# Nanobody variants against HI_1656

The target was the UPF0102 protein HI_1656 from Pasteurellales.

Target sequence: MFSLKRQQGASFEHQARLFLESKGLIFIAANQNFKCGELDLIMNDKETIVFVEVRQRSHSAYGSAIESVDWRKQQKWLDAANLWLAKQNMSLEDANCRFDLIAFGKTPQDIQWIPNFLD

Starting nanobody, numbered sequentially along its chain: QVQLQESGGGLVQAGGSLRLSCTTSGFKRSNLPVSWFRQAPGEEREFVGAIGRNGDGTDYADSVKGRFTISRDNAKNTFYLQMNSLKTEDTAVYYCARRDYLPGEPAKDVWGQGTQVTVSS

A model of the two together, with the target as the first chain:
Amino acid sequence: MFSLKRQQGASFEHQARLFLESKGLIFIAANQNFKCGELDLIMNDKETIVFVEVRQRSHSAYGSAIESVDWRKQQKWLDAANLWLAKQNMSLEDANCRFDLIAFGKTPQDIQWIPNFLD
Amino acid sequence: QVQLQESGGGLVQAGGSLRLSCTTSGFKRSNLPVSWFRQAPGEEREFVGAIGRNGDGTDYADSVKGRFTISRDNAKNTFYLQMNSLKTEDTAVYYCARRDYLPGEPAKDVWGQGTQVTVSS
């Protein structure tokens, strides 16, 4: 039996997928793990591959650390995306892709979608 | 061919300021993260700071926080390191670097040739 925290995380990733599908995006893959980093959710938005980071804010719907951007985490996310793209015979330099954030508050209904989070 | 080239180094008195530039060329994507490093004689290269994709996610080594600022000019594919309140311990060759995401290969950092900064007392 997985821990309650891990089980809740998987539920939020599924809810993020359902939310994005309701917006017209098409599911590609989830939970892609590499030595350098992880990709939570990968969607297709027409001709664009969308790498989606899914997180839960533990204590704040406002003033979350969304503005506190760690470049090392960005680098890990970019590196993982490039490894996944390489399996598709693409590269981060060539692919039509973007990076989105989905953040949940205490419930799945408290959802924030930030398209182009790294732009 | 991908390249990074630093410029703007020179001799400056302690307490002074200097602005370094890093011009990138040959990359297909211009908006990926760029890092600044420095190397004093006989020392290992040390991280100075980085600017994330499209300017987000700036980060600095503790030794330069509050004194150094990284910025970029999208129109010129150029990244800047503004160095204020310079100290003699800031004397080093300064390098910029960017990861190159080549098809079918592991990502590798590409480095410039470096620019000398000398801070005199």

All structures and changes in binding described here were computed from modelled interfaces, not measured.

## Step 1: R53W and D100Y

With R53W in CDR2 and D100Y in CDR3, the nanobody was predicted to bind more tightly than the starting design. W53 traded a salt bridge to target D119 for a hydrogen bond and extended its hydrophobic contacts from target F99 and L118 to L78 and L92. Y100 rested against target E93, where aspartate had brought like charges together. Either mutation could explain the gain, and both were carried forward.

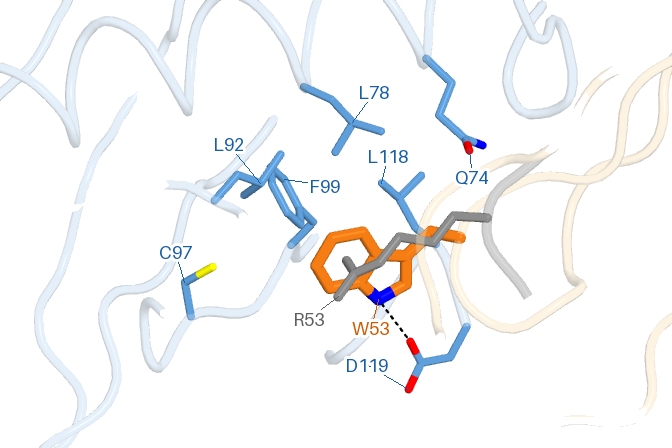
R53W near target L78, L92, F99, L118 and D119, with the old side chain gray, the new one orange and target residues blue. Here and below, any dashes link polar atoms that lie close in one sampled model; the text goes by what most predictions agree on, which may be fewer bonds.

## Step 2: Y101V

Y101V in CDR3 was predicted to be strongly deleterious relative to the running best. The tyrosine had hydrogen-bonded to Q75 and D79 on a target helix and lain against L78, N82 and L92. Valine, short and nonpolar, probably could not replace these interactions, and no reliable complex emerged.

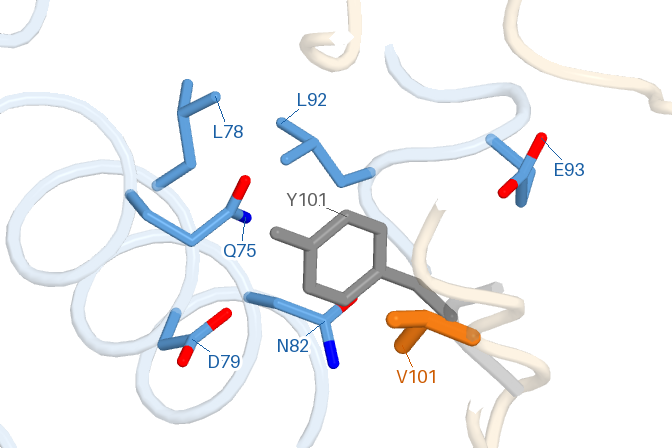
Y101V overlaid on the earlier pose, near target Q75, D79 and N82.

## Step 3: G52I and R98T

Combining G52I in CDR2 with R98T in CDR3 gave a variant predicted to bind far more weakly. G52 had only grazed target Q74, whereas R98 had formed a salt bridge with target E93. The variant could not be placed with confidence, and the two effects could not be separated.

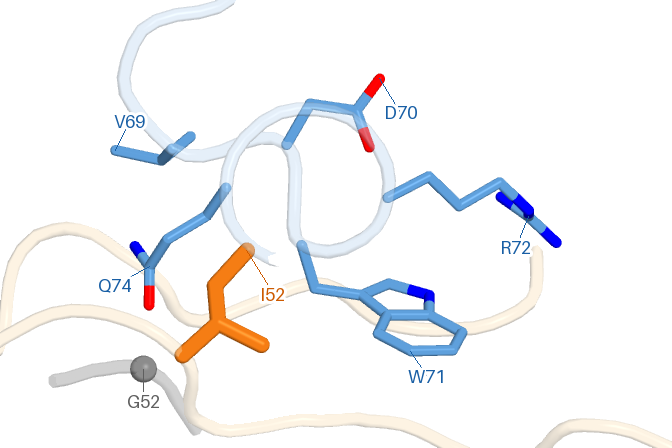
G52I overlaid on the earlier pose, near target W71 and Q74.

## Step 4: R98L

On its own, R98L was predicted to be highly deleterious. The binding geometry became uncertain, plausibly because uncharged leucine could not pair with target E93 as arginine had.

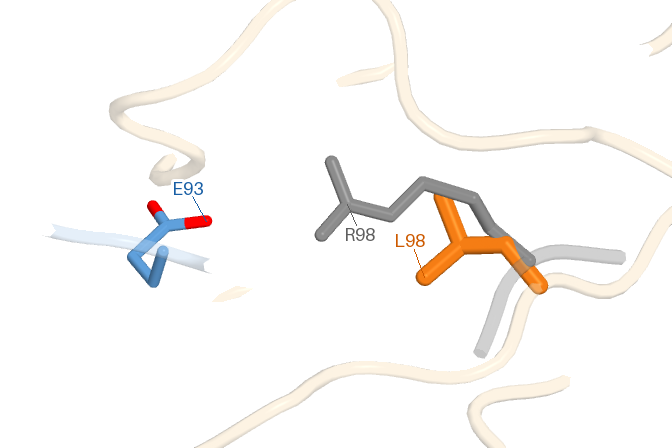
R98L beside target E93.

## Step 5: W53Y and Y101I

The variant carrying W53Y and Y101I was predicted to bind much more weakly. It had a smaller ring for the hydrophobic patch around target F99 and lacked a side chain at 101 able to hydrogen-bond to target Q75 and D79. No dependable structure was available to show which mattered more.

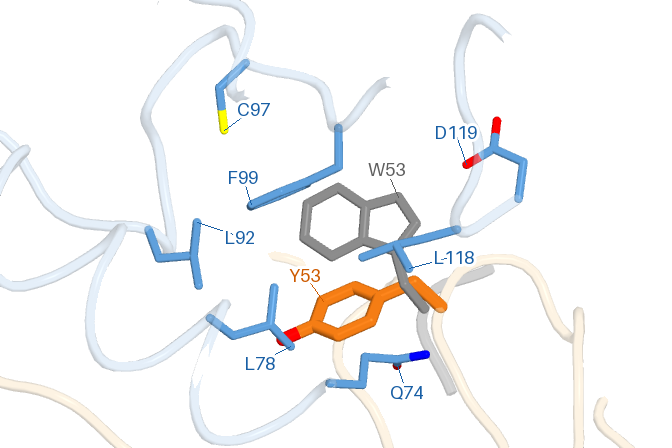
W53Y overlaid on the earlier pose, near target L78, F99 and L118.

## Step 6: Y101R

Y101R was predicted to be severely deleterious, leaving no well-defined complex. Arginine might in principle have paired with target D79, but the result suggested that a complementary charge could not replace the fit of the tyrosine ring against target N82 and L92.

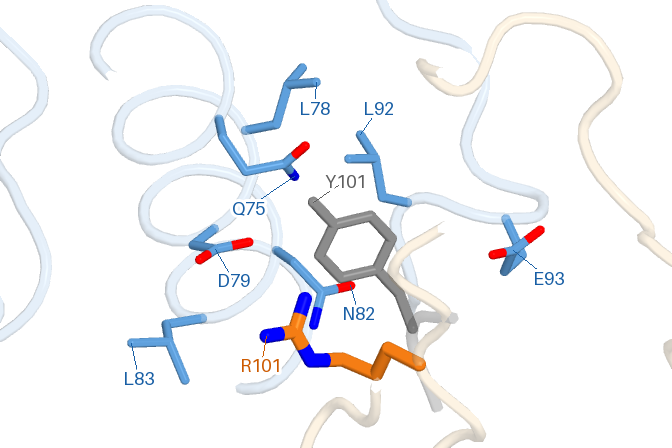
Y101R overlaid on the earlier pose, near target D79, N82 and L92.

## Step 7: G52L

G52L was predicted to be neutral and was not kept. Leucine settled against target W71 and Q74, where glycine had made little contact, and binder D59 gained contacts with target D70 and W71. However, binder W53 lost its hydrogen bond to target D119, so gains and losses may have cancelled.

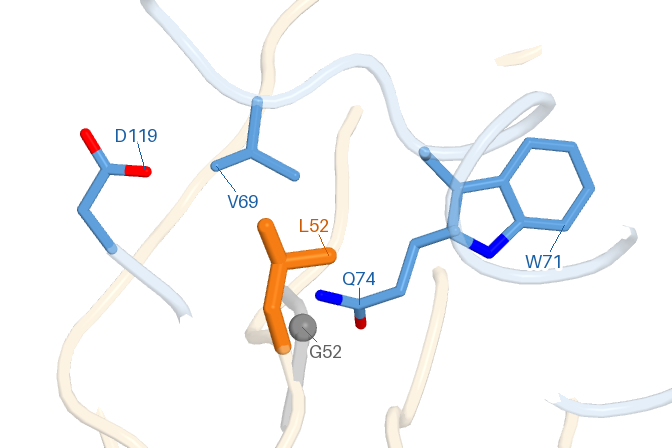
G52L near target W71 and Q74.

## Step 8: N54G

N54G in CDR2 was predicted to be beneficial and joined the running best. Glycine gave up asparagine's hydrogen bond to target D119, and binder K28 lost its salt bridge to target D94, while binder D59 gained a hydrogen bond to the backbone of target W71. These contacts did not readily explain the gain; glycine's flexibility may have let the loop sit more comfortably.

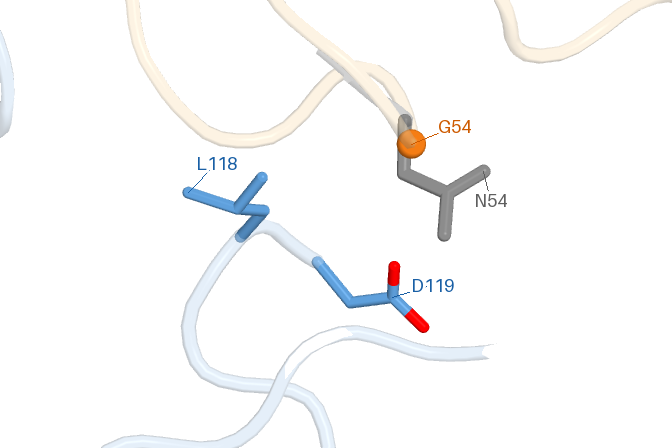
N54G beside target L118 and D119.

## Step 9: Y100L

After Y100L, the nanobody was predicted to bind more weakly than the running best. Both side chains leaned on target E93, and binder Y101 added contact there, so the contacts left the decline unexplained. A flat ring may have suited this surface better than a branched chain.

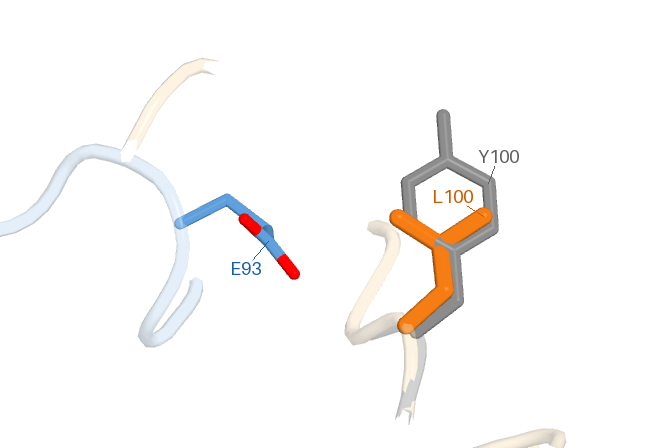
Y100L beside target E93.

## Step 10: R29W and G52T

Together, R29W in CDR1 and G52T were predicted to be strongly deleterious. R29 had hydrogen-bonded to the target backbone at L92 and A95; tryptophan kept only the L92 bond, although it also touched target C97. T52 met target W71 and Q74, while binder W53 lost its contact with target L92 and its hydrogen bond to D119. Neither mutation could be blamed individually.

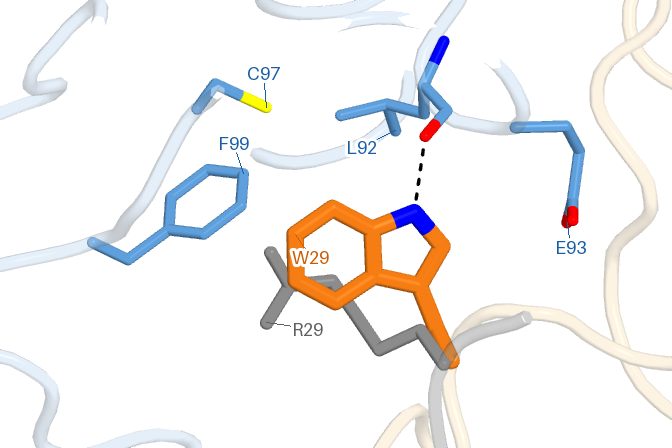
R29W near target L92, E93 and C97, with the old binder overlaid on the new pose.

## Step 11: F27Q and Y101R

With F27Q in CDR1 alongside Y101R, the nanobody was predicted to bind far more weakly, and its placement was unresolved. F27 had merely brushed target E93, whereas Y101 had engaged the target helix around D79. Given step 6, Y101R probably sufficed to cause the loss.

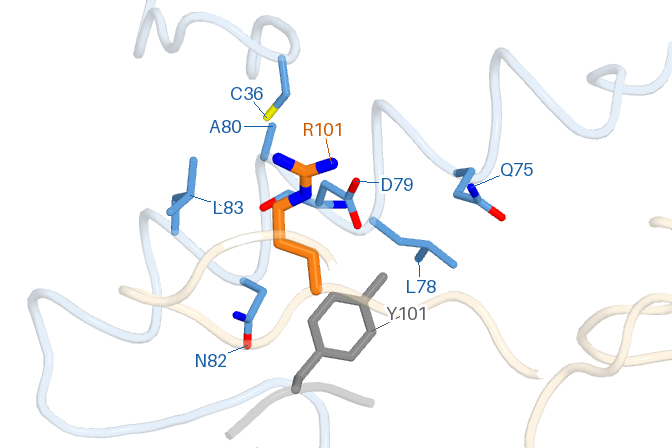
Y101R overlaid on the earlier pose, near target L78, D79 and N82.

## Step 12: G54S

G54S was predicted to be deleterious. Serine made fuller contact with target D119 and a backbone hydrogen bond to target L118, but binder W53 lost touch with target L92, as did binder D56 with D119. Both serine and asparagine ranked below glycine, suggesting that loop freedom mattered more here than local hydrogen bonds.

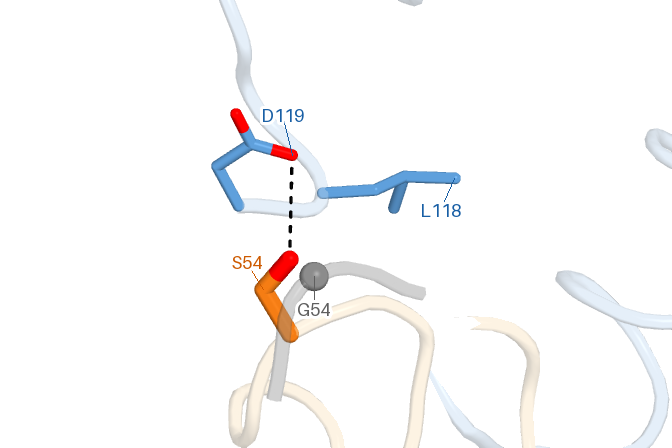
G54S beside target L118 and D119.

## Step 13: R98K

The R98K variant was predicted to bind more weakly. Lysine preserved the positive charge but made no lasting target contact, and binder Y101 lost its backbone hydrogen bond to target E93. The salt bridge to E93 apparently depended on arginine's reach or its broad guanidinium group.

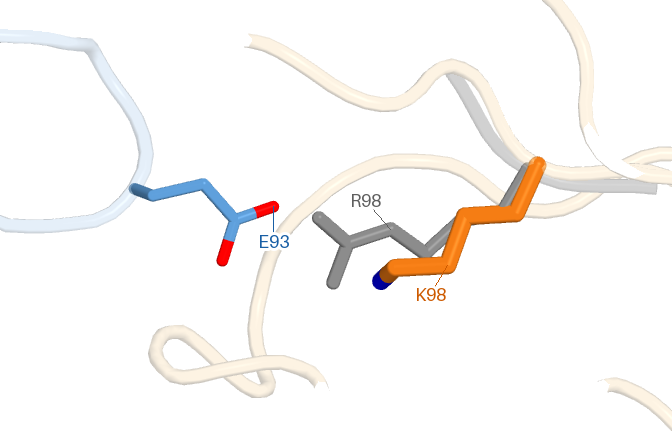
R98K beside target E93.

## Step 14: D56G

With D56G in CDR2, the nanobody was predicted to bind more tightly and became the running best. The aspartate had lain against target D119, whereas glycine only skimmed L118 and D119. Removing a negative charge beside an acidic target residue probably relieved repulsion, though added flexibility may also have helped.

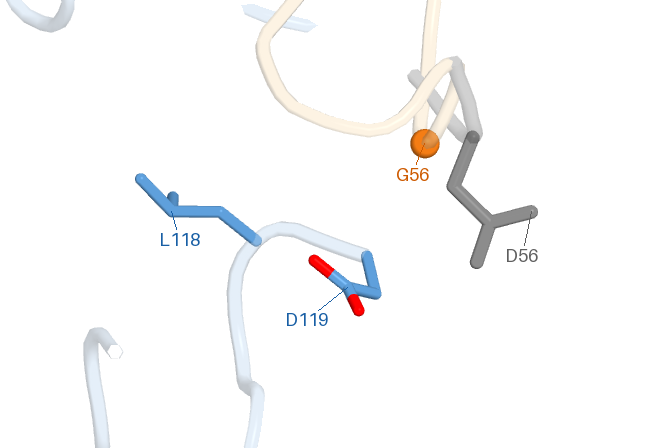
D56G beside target L118 and D119.

## Step 15: R98E

The charge reversal R98E was predicted to be highly deleterious and yielded no trustworthy complex. Glutamate would presumably repel target E93, which arginine had held in a salt bridge.

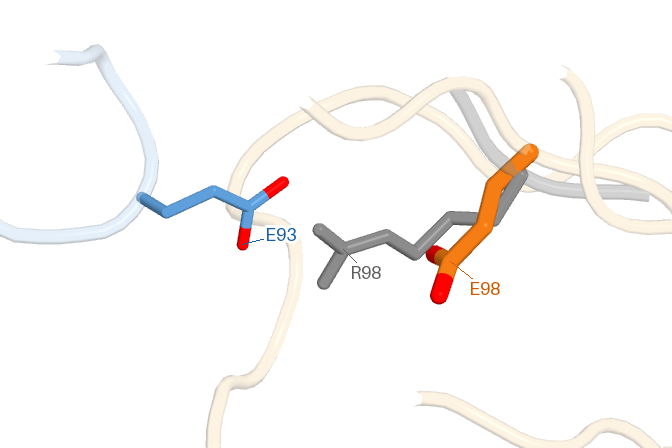
R98E overlaid on the earlier pose, beside target E93.

## Step 16: D59I

D59I in CDR2 was predicted to be deleterious. Isoleucine removed a like charge near target D70 and still touched target W71, but it lost the hydrogen bond to the W71 backbone and the contact with target V69. Binder R99 also lost contact with target Q75. These losses seemingly outweighed any relief of repulsion.

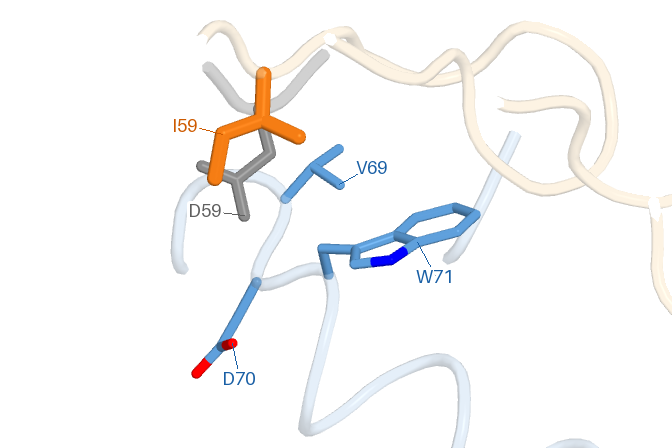
D59I near target V69, D70 and W71.

## Step 17: Y101I

Carrying Y101I alone, the nanobody was predicted to bind far more weakly. Isoleucine reached only target N82, giving up tyrosine's hydrogen bonds to target Q75, D79 and E93 and its contact with L92. Hydrophobicity without the ring and hydroxyl appeared insufficient.

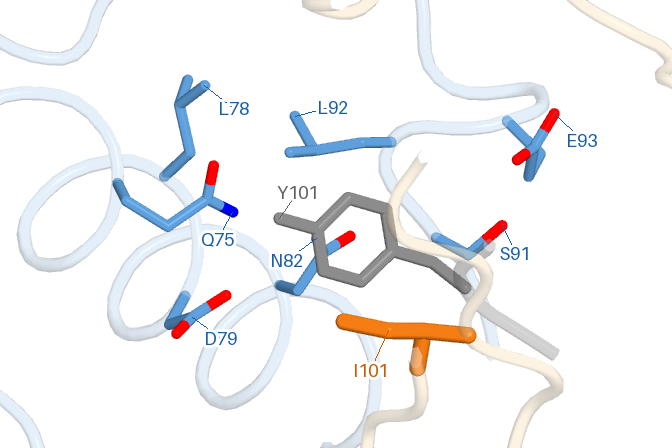
Y101I near target Q75, D79, N82 and L92.

## The final design

The overall best design came from step 14. It carried R53W, N54G, D56G and D100Y and was predicted to bind far more tightly than the start, through a confidently modelled interface.

Final sequence: QVQLQESGGGLVQAGGSLRLSCTTSGFKRSNLPVSWFRQAPGEEREFVGAIGWGGGGTDYADSVKGRFTISRDNAKNTFYLQMNSLKTEDTAVYYCARRYYLPGEPAKDVWGQGTQVTVSS

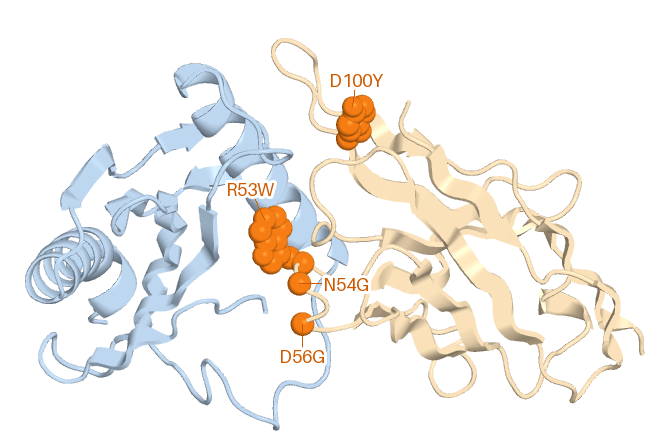
The final complex, with the target pale blue, the binder pale orange and side chains differing from the start as orange spheres.

## What the target wants from a binder

In CDR3, the predictions favored tyrosine at 101, spanning target Q75, D79, N82 and L92, and arginine at 98, paired with target E93. Every replacement tried at either position ranked lower, even lysine at 98. Tyrosine was also preferred to leucine at 100.

In CDR2, they favored glycine at 54 and 56, near target D119, and a hydrogen-bonding aspartate over isoleucine at 59. The best design also set W53 against the target's hydrophobic L78, L92, F99 and L118, and R29 against the target backbone, though neither position was varied alone. Binder S35, F47 and A50 surrounded target W71, and binder R99 paired with target D79, but these went untested.

The predictions argued against acidic side chains facing target E93 or D119, against shrinking or charging binder position 101, and against assuming that added contacts would improve a design.